Mutating a minibinder against CheW

The starting design is a 70-residue minibinder that rests a helix, three strands and their loops against the bacterial chemotaxis protein CheW.

Target sequence: MLFILFQLGQDRYALDASNLVEILPLAQVKALPHAPVGIAGIIDYHGVTLPVIDLSDLALGHPSVARISTRILIAEIATGRRFALIAERANRLLQRDATDFVEPEVTVEAAPYLGPITRDDSGIVQWITPQKLFSNAVCDALYQQAREAA

Starting binder: MYLSKLVRFDAKTKEITELGTRKFSEKKKMEKFQDEESDRVYEKLGTDFLYAFQTSKNKNDLNSTPDDEQ

Here is the predicted structure of the unmutated complex.
């Protein structure tokens, strides 16, 4: 399996590249009032309004740093549903089998999107599952809000 | 021996295009190169694709001369 590696703070994370639709430069995001923590707002993606999730804000409580390597990852999370994910230092690829990842000893209930871990020569990499960033109810509400704010 | 491949990734087709490879005798030298080069690659080639590094370790590359260039 091919993974795109990115960083939250100093820690490395992996996204399954097979779920990616497109990778874009960082762009202006229209704020969405009263959005959940980690929602930076909305963008227009080829005429479709998508919610934007700032992964550093979601995980660490502060916005992603705007480097040229900070990218917007358009990820398909379910049939016909997409998120735009802001990810810092999206500049490494990793080839691993799913069986190379092991479940962590400690789970974090507040972060169900944090999945199993693997190791390369540079240390630990943790698999992030975008499908688990928000509950189905929160996702439904986000897409409704995104349509109304467009 | 550590190999650092620079690749272009197309998210739509899932195709990877190899753009170049460098060899390093030390992991730290490779990592420093990758960190410093990442933004320069985007500045030079633009942001229409993902430009990324793939790392591999070659245990059997005993006759190779490393490319410890910066």
């Amino acid at each position: 399996m091919l993974f795109i590696l990115f960083q939250l703070g100093q820690d490395r994370y992996a996204l399954d590249a097979s779920n990616l639709v497109e990778i874009l430069p960082l762009a202006q995001v229209k704020a969405l009032p009263h959005a959940p923590v980690g929602i930076a707002g909305i963008i227009d993606y080829h005429g479709v309004t998508l919610p934007v999730i700032d992964l550093s804000d979601l995980a660490l409580g502060h916005p992603s740093v705007a480097r040229i390597s900070t990218r917007i990852l358009i990820a398909e999370i379910a049939t016909g549903r997409r998120f735009a994910l802001i990810a810092e230092r999206a500049n490494r690829l990793l080839q691993r089998d799913a069986t190379d990842f092991v479940e962590p000893e400690v789970t974090v209930e507040a972060a169900p999107y944090l999945g199993p871990i693997t190791r390369d020569d540079s240390g630990i990499v943790q698999w992030i599952t975008p499908q688990k960033l928000f509950s189905n109810a929160v996702c439904d509400a986000l897409y409704q809000q995104a349509r109304e704010a467009a | 021996m550590y190999l650092s491949k620079l690749v272009r990734f197309d998210a739509k087709t899932k195709e990877i295009t190899e753009l170049g490879t460098r060899k390093f005798s030390e992991k730290k030298k490779m990592e420093k190169f990758q960190d410093e080069e990442s933004d320069r690659v985007y500045e030079k080639l633009g942001t229409d694709f993902l430009y990324a590094f793939q790392t591999s370790k070659n245990k059997n590359d005993l006759n190779s001369t490393p490319d410890d260039e910066q």

Every structure and binding outcome here comes from computation, not experiment. Target residues are marked CheW; all others are the binder's.

On the first strand, F9 sits among the hydrophobic CheW L2, I4, A17 and I23. The third strand pairs with CheW N91 and L93 through the backbone of F53. Along the helix, Q34 and D35 engage CheW R92, while Y42 meets CheW I68 and R71.

1. K27, on the helix, lies against CheW D121 and hydrogen-bonds to its backbone. What's the binding verdict on K27Y? Result: unfavorable, with much weaker binding predicted. No reliable pose emerges. A rigid ring probably cannot reproduce lysine's flexible reach to that backbone.

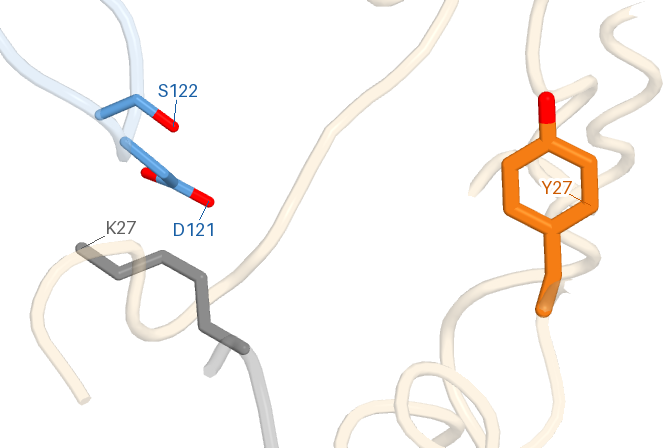
K27Y overlaid on the earlier pose near CheW D121 and S122, with the old side chain gray, the new one orange and target residues blue. Only one of the repeated predictions is pictured each time, with dashes for its possible hydrogen bonds; the discussion ignores those that don't recur across predictions.

2. F9 covers the hydrophobic patch, while loop residue D48 only grazes CheW I23. What is the expected effect of F9G/D48T? Result: expected to diminish binding greatly. The variant cannot be placed with confidence. Losing the ring is the likelier cause, though neither mutation is tested alone.

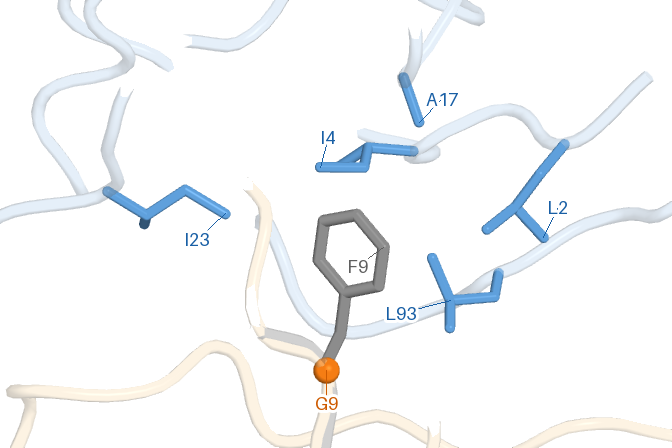
F9G overlaid on the earlier pose, with CheW L2, I4, A17, I23 and L93.

3. S38, on the helix, touches and hydrogen-bonds to CheW N91. Does S38T show enhanced affinity over the running best? Result: yes, predicted affinity is enhanced, and this variant becomes the running best. Threonine keeps both interactions, and its extra methyl may improve the fit. Elsewhere, K57 gains contact with CheW D121 and L50 loses CheW L93.

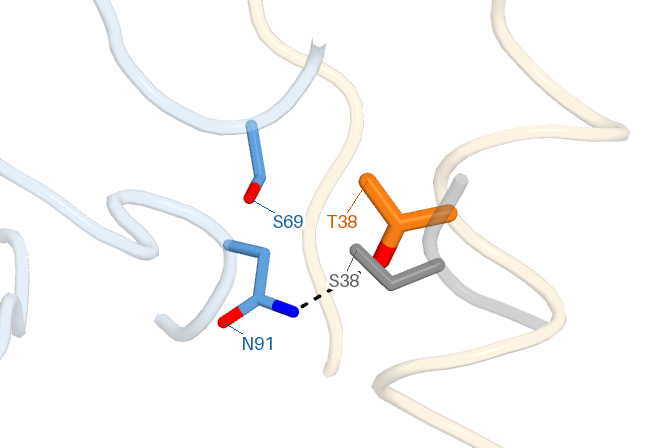
S38T beside CheW S69 and N91.

4. A52 nestles against CheW N91, R92 and L93, beside the backbone pairing of F53. Does A52D/F53E improve affinity? Result: no, predicted affinity drops sharply. D52 hydrogen-bonds to CheW Q95 and E53 forms a salt bridge with CheW R92, but E53 also nears the negative CheW D120. The pairing with CheW N91 is lost, and F9 leaves CheW I23. The new charges appear to shift the binder out of position.

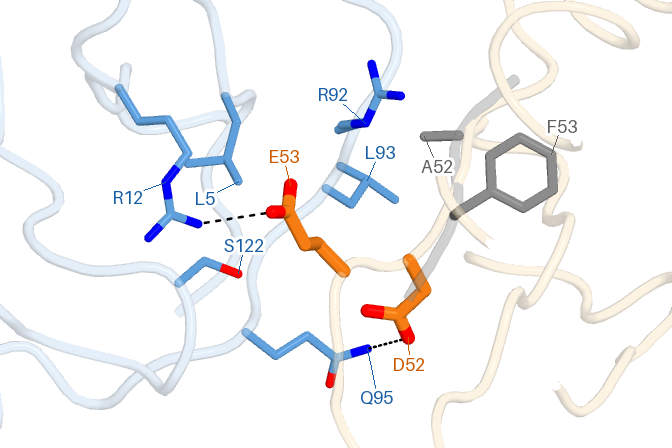
A52D/F53E near CheW R92, L93 and Q95, with the old binder overlaid on the new pose.

5. Y42, on the helix, rests on CheW I68 and R71 and hydrogen-bonds to the latter. How does Y42F affect the bound state? Result: the modelled bound state is destabilised. Phenylalanine keeps the packing but loses the hydrogen bond, suggesting that the hydroxyl matters.

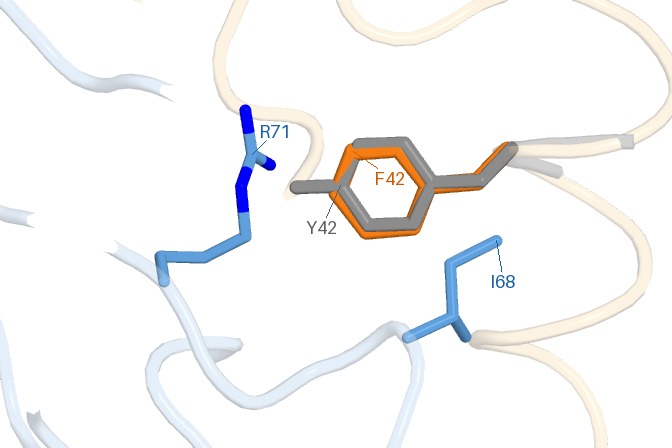
Y42F beside CheW I68 and R71.

6. On the helix, Q34 hydrogen-bonds to CheW R92 and D39 touches CheW I68. What's the verdict on Q34R/D39Q? Result: unfavorable, with far weaker binding predicted. R34 gains a salt bridge to CheW D121 but sits beside the positive CheW R92. Q39 scarcely reaches CheW I68, and T38 loses its packing against CheW N91. Repulsion and looser packing may both contribute.

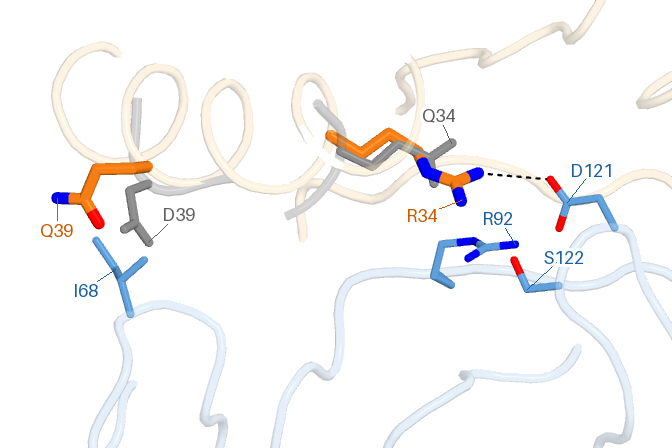
Q34R/D39Q with CheW I68, R92, D121 and S122.

7. Y51, on the third strand, only brushes CheW N91. What effect is expected from Y51F? Result: essentially no effect on predicted binding, and the mutation is not kept. F51 is equally peripheral, so this hydroxyl seems dispensable, although K57 loses contact with CheW D121.

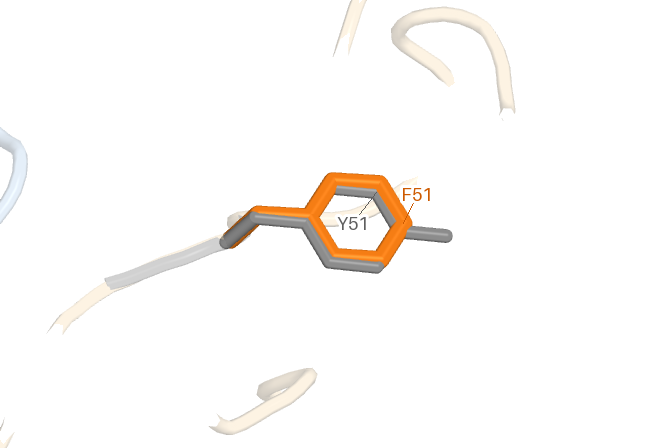
Y51F, with no target residue close enough to draw.

8. F53 pairs with the target's strand, and neighbouring Q54 leans on CheW L93. Does F53M/Q54E show enhanced affinity over the running best? Result: no, predicted affinity is greatly diminished. Both positions keep their contacts, and only the packing of K57 on CheW D121 disappears. The contacts do not explain so large a loss.

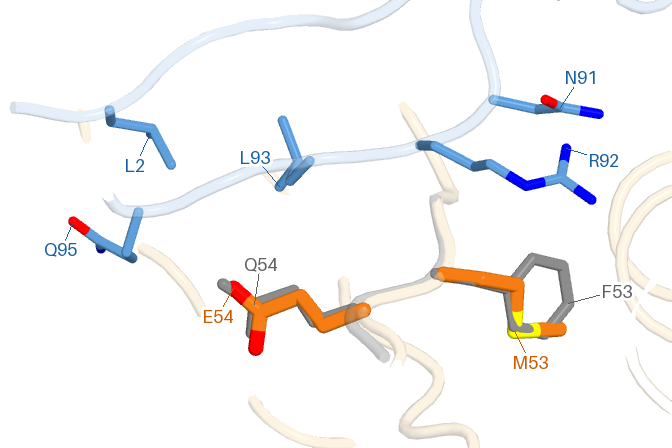
F53M/Q54E with CheW L2, N91, R92, L93 and Q95.

9. V7, on the first strand, touches CheW L93. Does V7L improve affinity? Result: no, predicted affinity is steady, and V7 stays. Leucine still meets CheW L93, but F53 and Q54 lose their contacts with it, and K57 leaves CheW D121. The larger side chain may offset what it displaces.

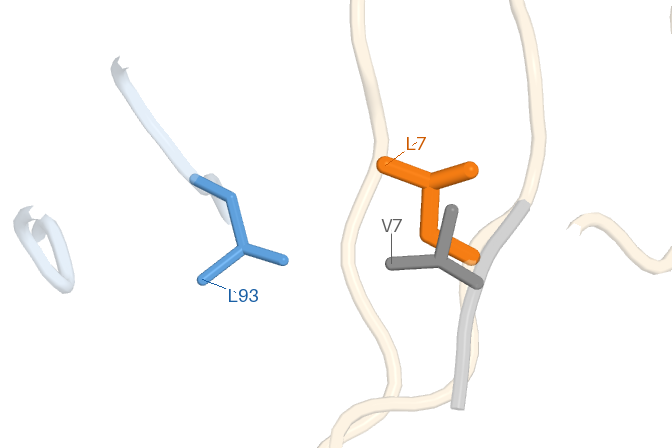
V7L beside CheW L93.

10. F53 makes backbone hydrogen bonds with CheW N91 and L93. What is the impact of F53E alone on the bound state? Result: the modelled complex is strongly destabilised. As in variant 4, E53 approaches CheW D120, the pairing with CheW N91 breaks, and F9 and A11 leave CheW I23. This mutation thus suffices without A52D, perhaps through both charge repulsion and loss of the ring.

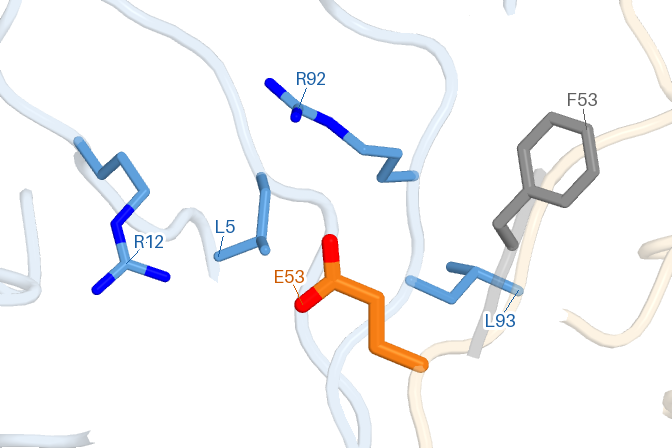
F53E near CheW L5, R12, R92 and L93, with the old binder overlaid on the new pose.

11. I16, on the second strand, touches CheW L2, and Q54 touches CheW L93. What's the binding verdict on I16L/Q54E? Result: favorable, with stronger binding predicted, and both join S38T in the running best. L16 stays on CheW L2, while E54 only skims CheW L93 and Q95. Leucine may fit the patch better, but neither mutation is isolated. The tolerance of Q54E here points to F53M as the likelier problem in variant 8.

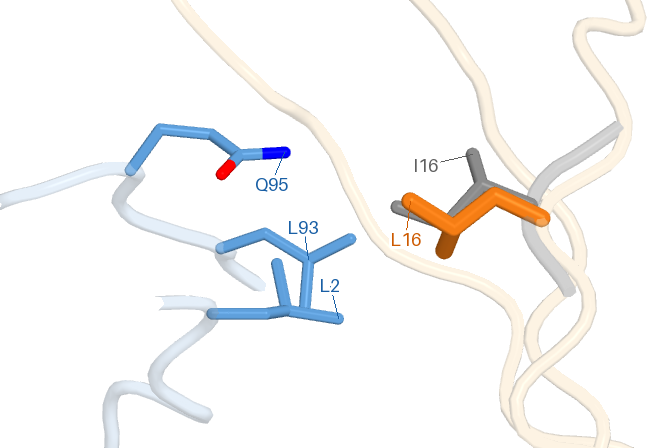
I16L with CheW L2, L93 and Q95.

12. D68, near the binder's C-terminus, makes no lasting target contact. What is the expected effect of D68E? Result: expected to make no real difference, and it is not kept. E68 also stays clear of the target and retains the charge, which probably explains the tolerance. K27 loses its packing on CheW S122 at no evident cost.

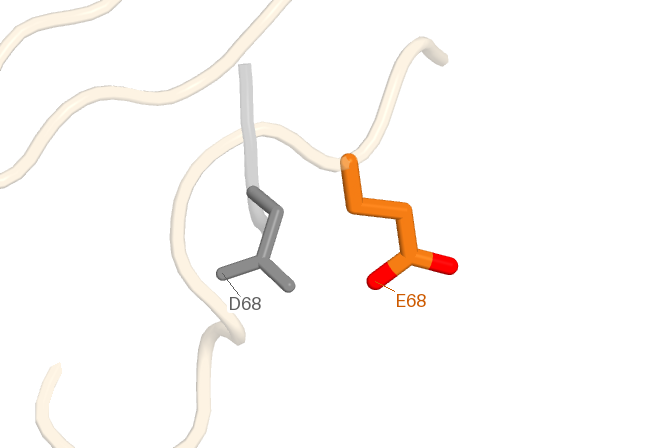
D68E, with the old binder overlaid on the new pose and no target residue close enough to draw.

13. Y2, on the first strand, rests on CheW D121. T38 touches CheW S69 and N91, hydrogen-bonding to the latter. Does Y2M/T38H enhance affinity over the running best? Result: no, computed affinity is much diminished. M2 has no stable contact, H38 packs without the hydrogen bond, and the F49 backbone lets go of CheW R71. Either mutation could be responsible.

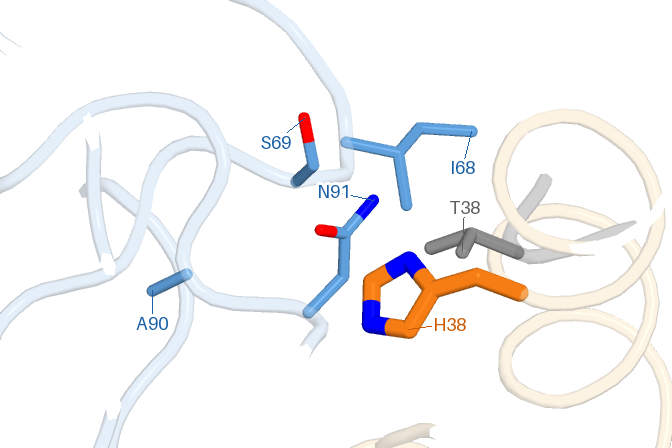
T38H among CheW I68, S69, A90 and N91.

14. Y42 lies on CheW I68 and R71, hydrogen-bonded to the arginine. Does Y42W improve affinity? Result: no, predicted affinity drops. Tryptophan adds contact with CheW S69, but neither it nor F49 now hydrogen-bonds to CheW R71. A bigger ring apparently cannot make up for those bonds.

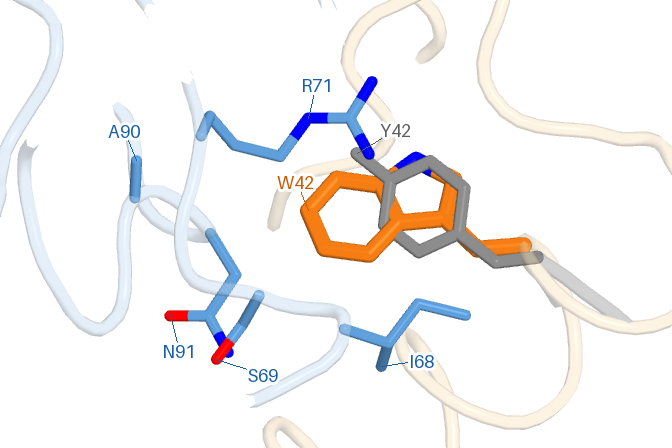
Y42W among CheW I68, S69, R71, A90 and N91.

15. Y42 engages CheW I68 and R71, while K57, on the third strand, forms a salt bridge with CheW D121. How does Y42K/K57R affect the bound state? Result: it is predicted to be severely destabilised. K42 retains only CheW I68, R57 has no lasting contact, and Y2, V7 and A11 lose packing, although K14 and T47 gain some. A positive charge near CheW R71 and the lost salt bridge are both plausible causes.

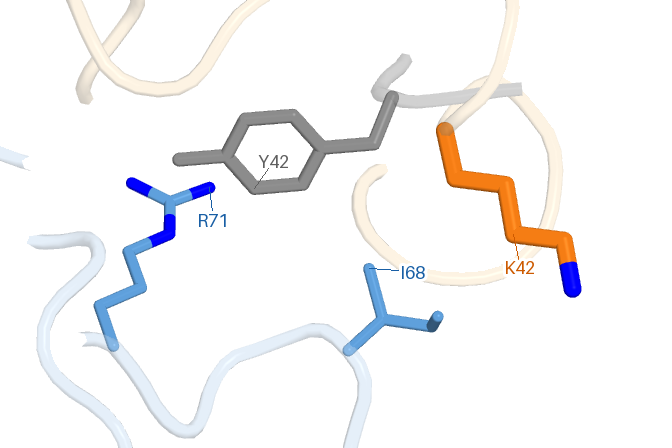
Y42K beside CheW I68 and R71.

16. K23, on the second strand, has no persistent contact with the target. What's the verdict on K23T? Result: indifferent, with no real change predicted, so K23 stays. Threonine makes no steady contact either, consistent with a position outside the interface.

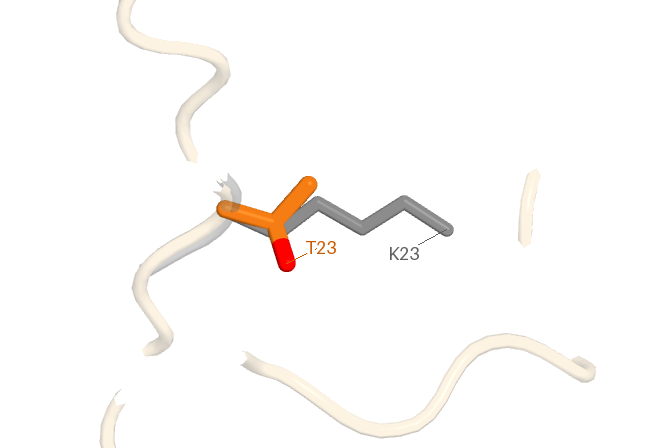
K23T, with no target residue close enough to draw.

17. Y42 offers its ring to CheW I68 and R71, and a hydrogen bond to the latter. What is the expected effect of Y42R? Result: expected to diminish binding greatly. R42 merely grazes CheW P25, A11 leaves CheW I23, and K12 loses its salt bridge with CheW E22. Trading the ring for a positive charge beside CheW R71 probably unsettles the wider interface.

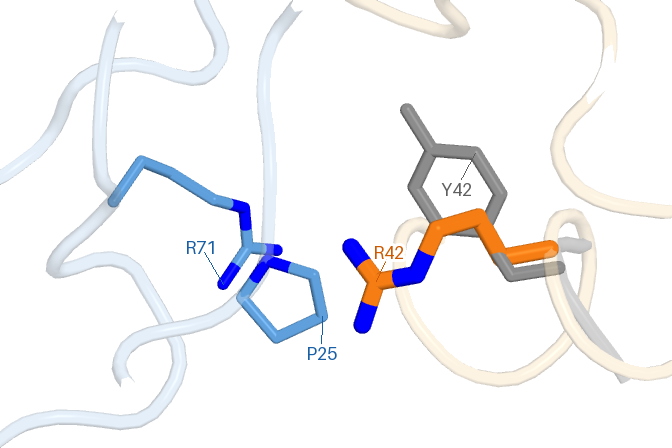
Y42R near CheW P25 and R71, with the old binder overlaid on the new pose.

The overall best design is S38T/I16L/Q54E. It is predicted to bind far better than the start, with a confidently modelled interface.

Final binder: MYLSKLVRFDAKTKELTELGTRKFSEKKKMEKFQDEETDRVYEKLGTDFLYAFETSKNKNDLNSTPDDEQ

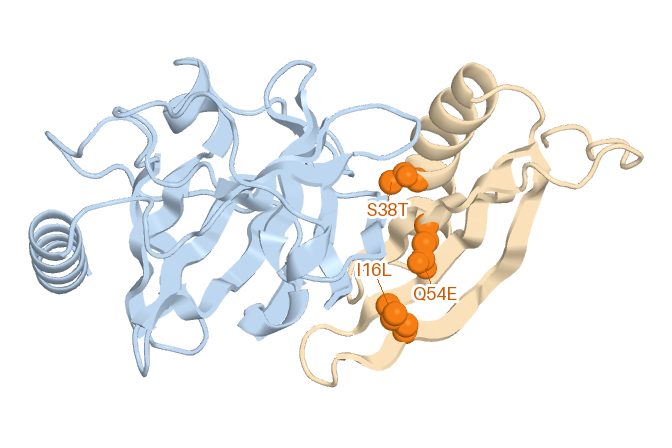
The whole final complex, with CheW pale blue, the binder pale orange and side chains that differ from the start as orange spheres.

For this target, the predictions favor hydrophobic cover over CheW L2, I4, A17 and I23, supplied by F9, L16 and L50. They also favor backbone pairing with CheW N91 and L93, with small A52 and aromatic F53 on the pairing strand.

On the helix, they favor threonine at 38 for CheW N91 and tyrosine at 42, which outperforms every replacement tried and alone combines packing with a hydrogen bond to CheW R71. Around these, the best model matches polar partners: Q34 and D35 with CheW R92, K12 with CheW E22, and K27 and K57 with CheW D121.

The predictions argue against tyrosine at 27, glutamate at 53 and positive charge at 42. On the less direct evidence of paired mutations, they also discourage glycine at 9, arginine at 34, histidine at 38 and methionine at 53. The mutations tried at 7, 23, 51 and 68 leave predicted binding about the same.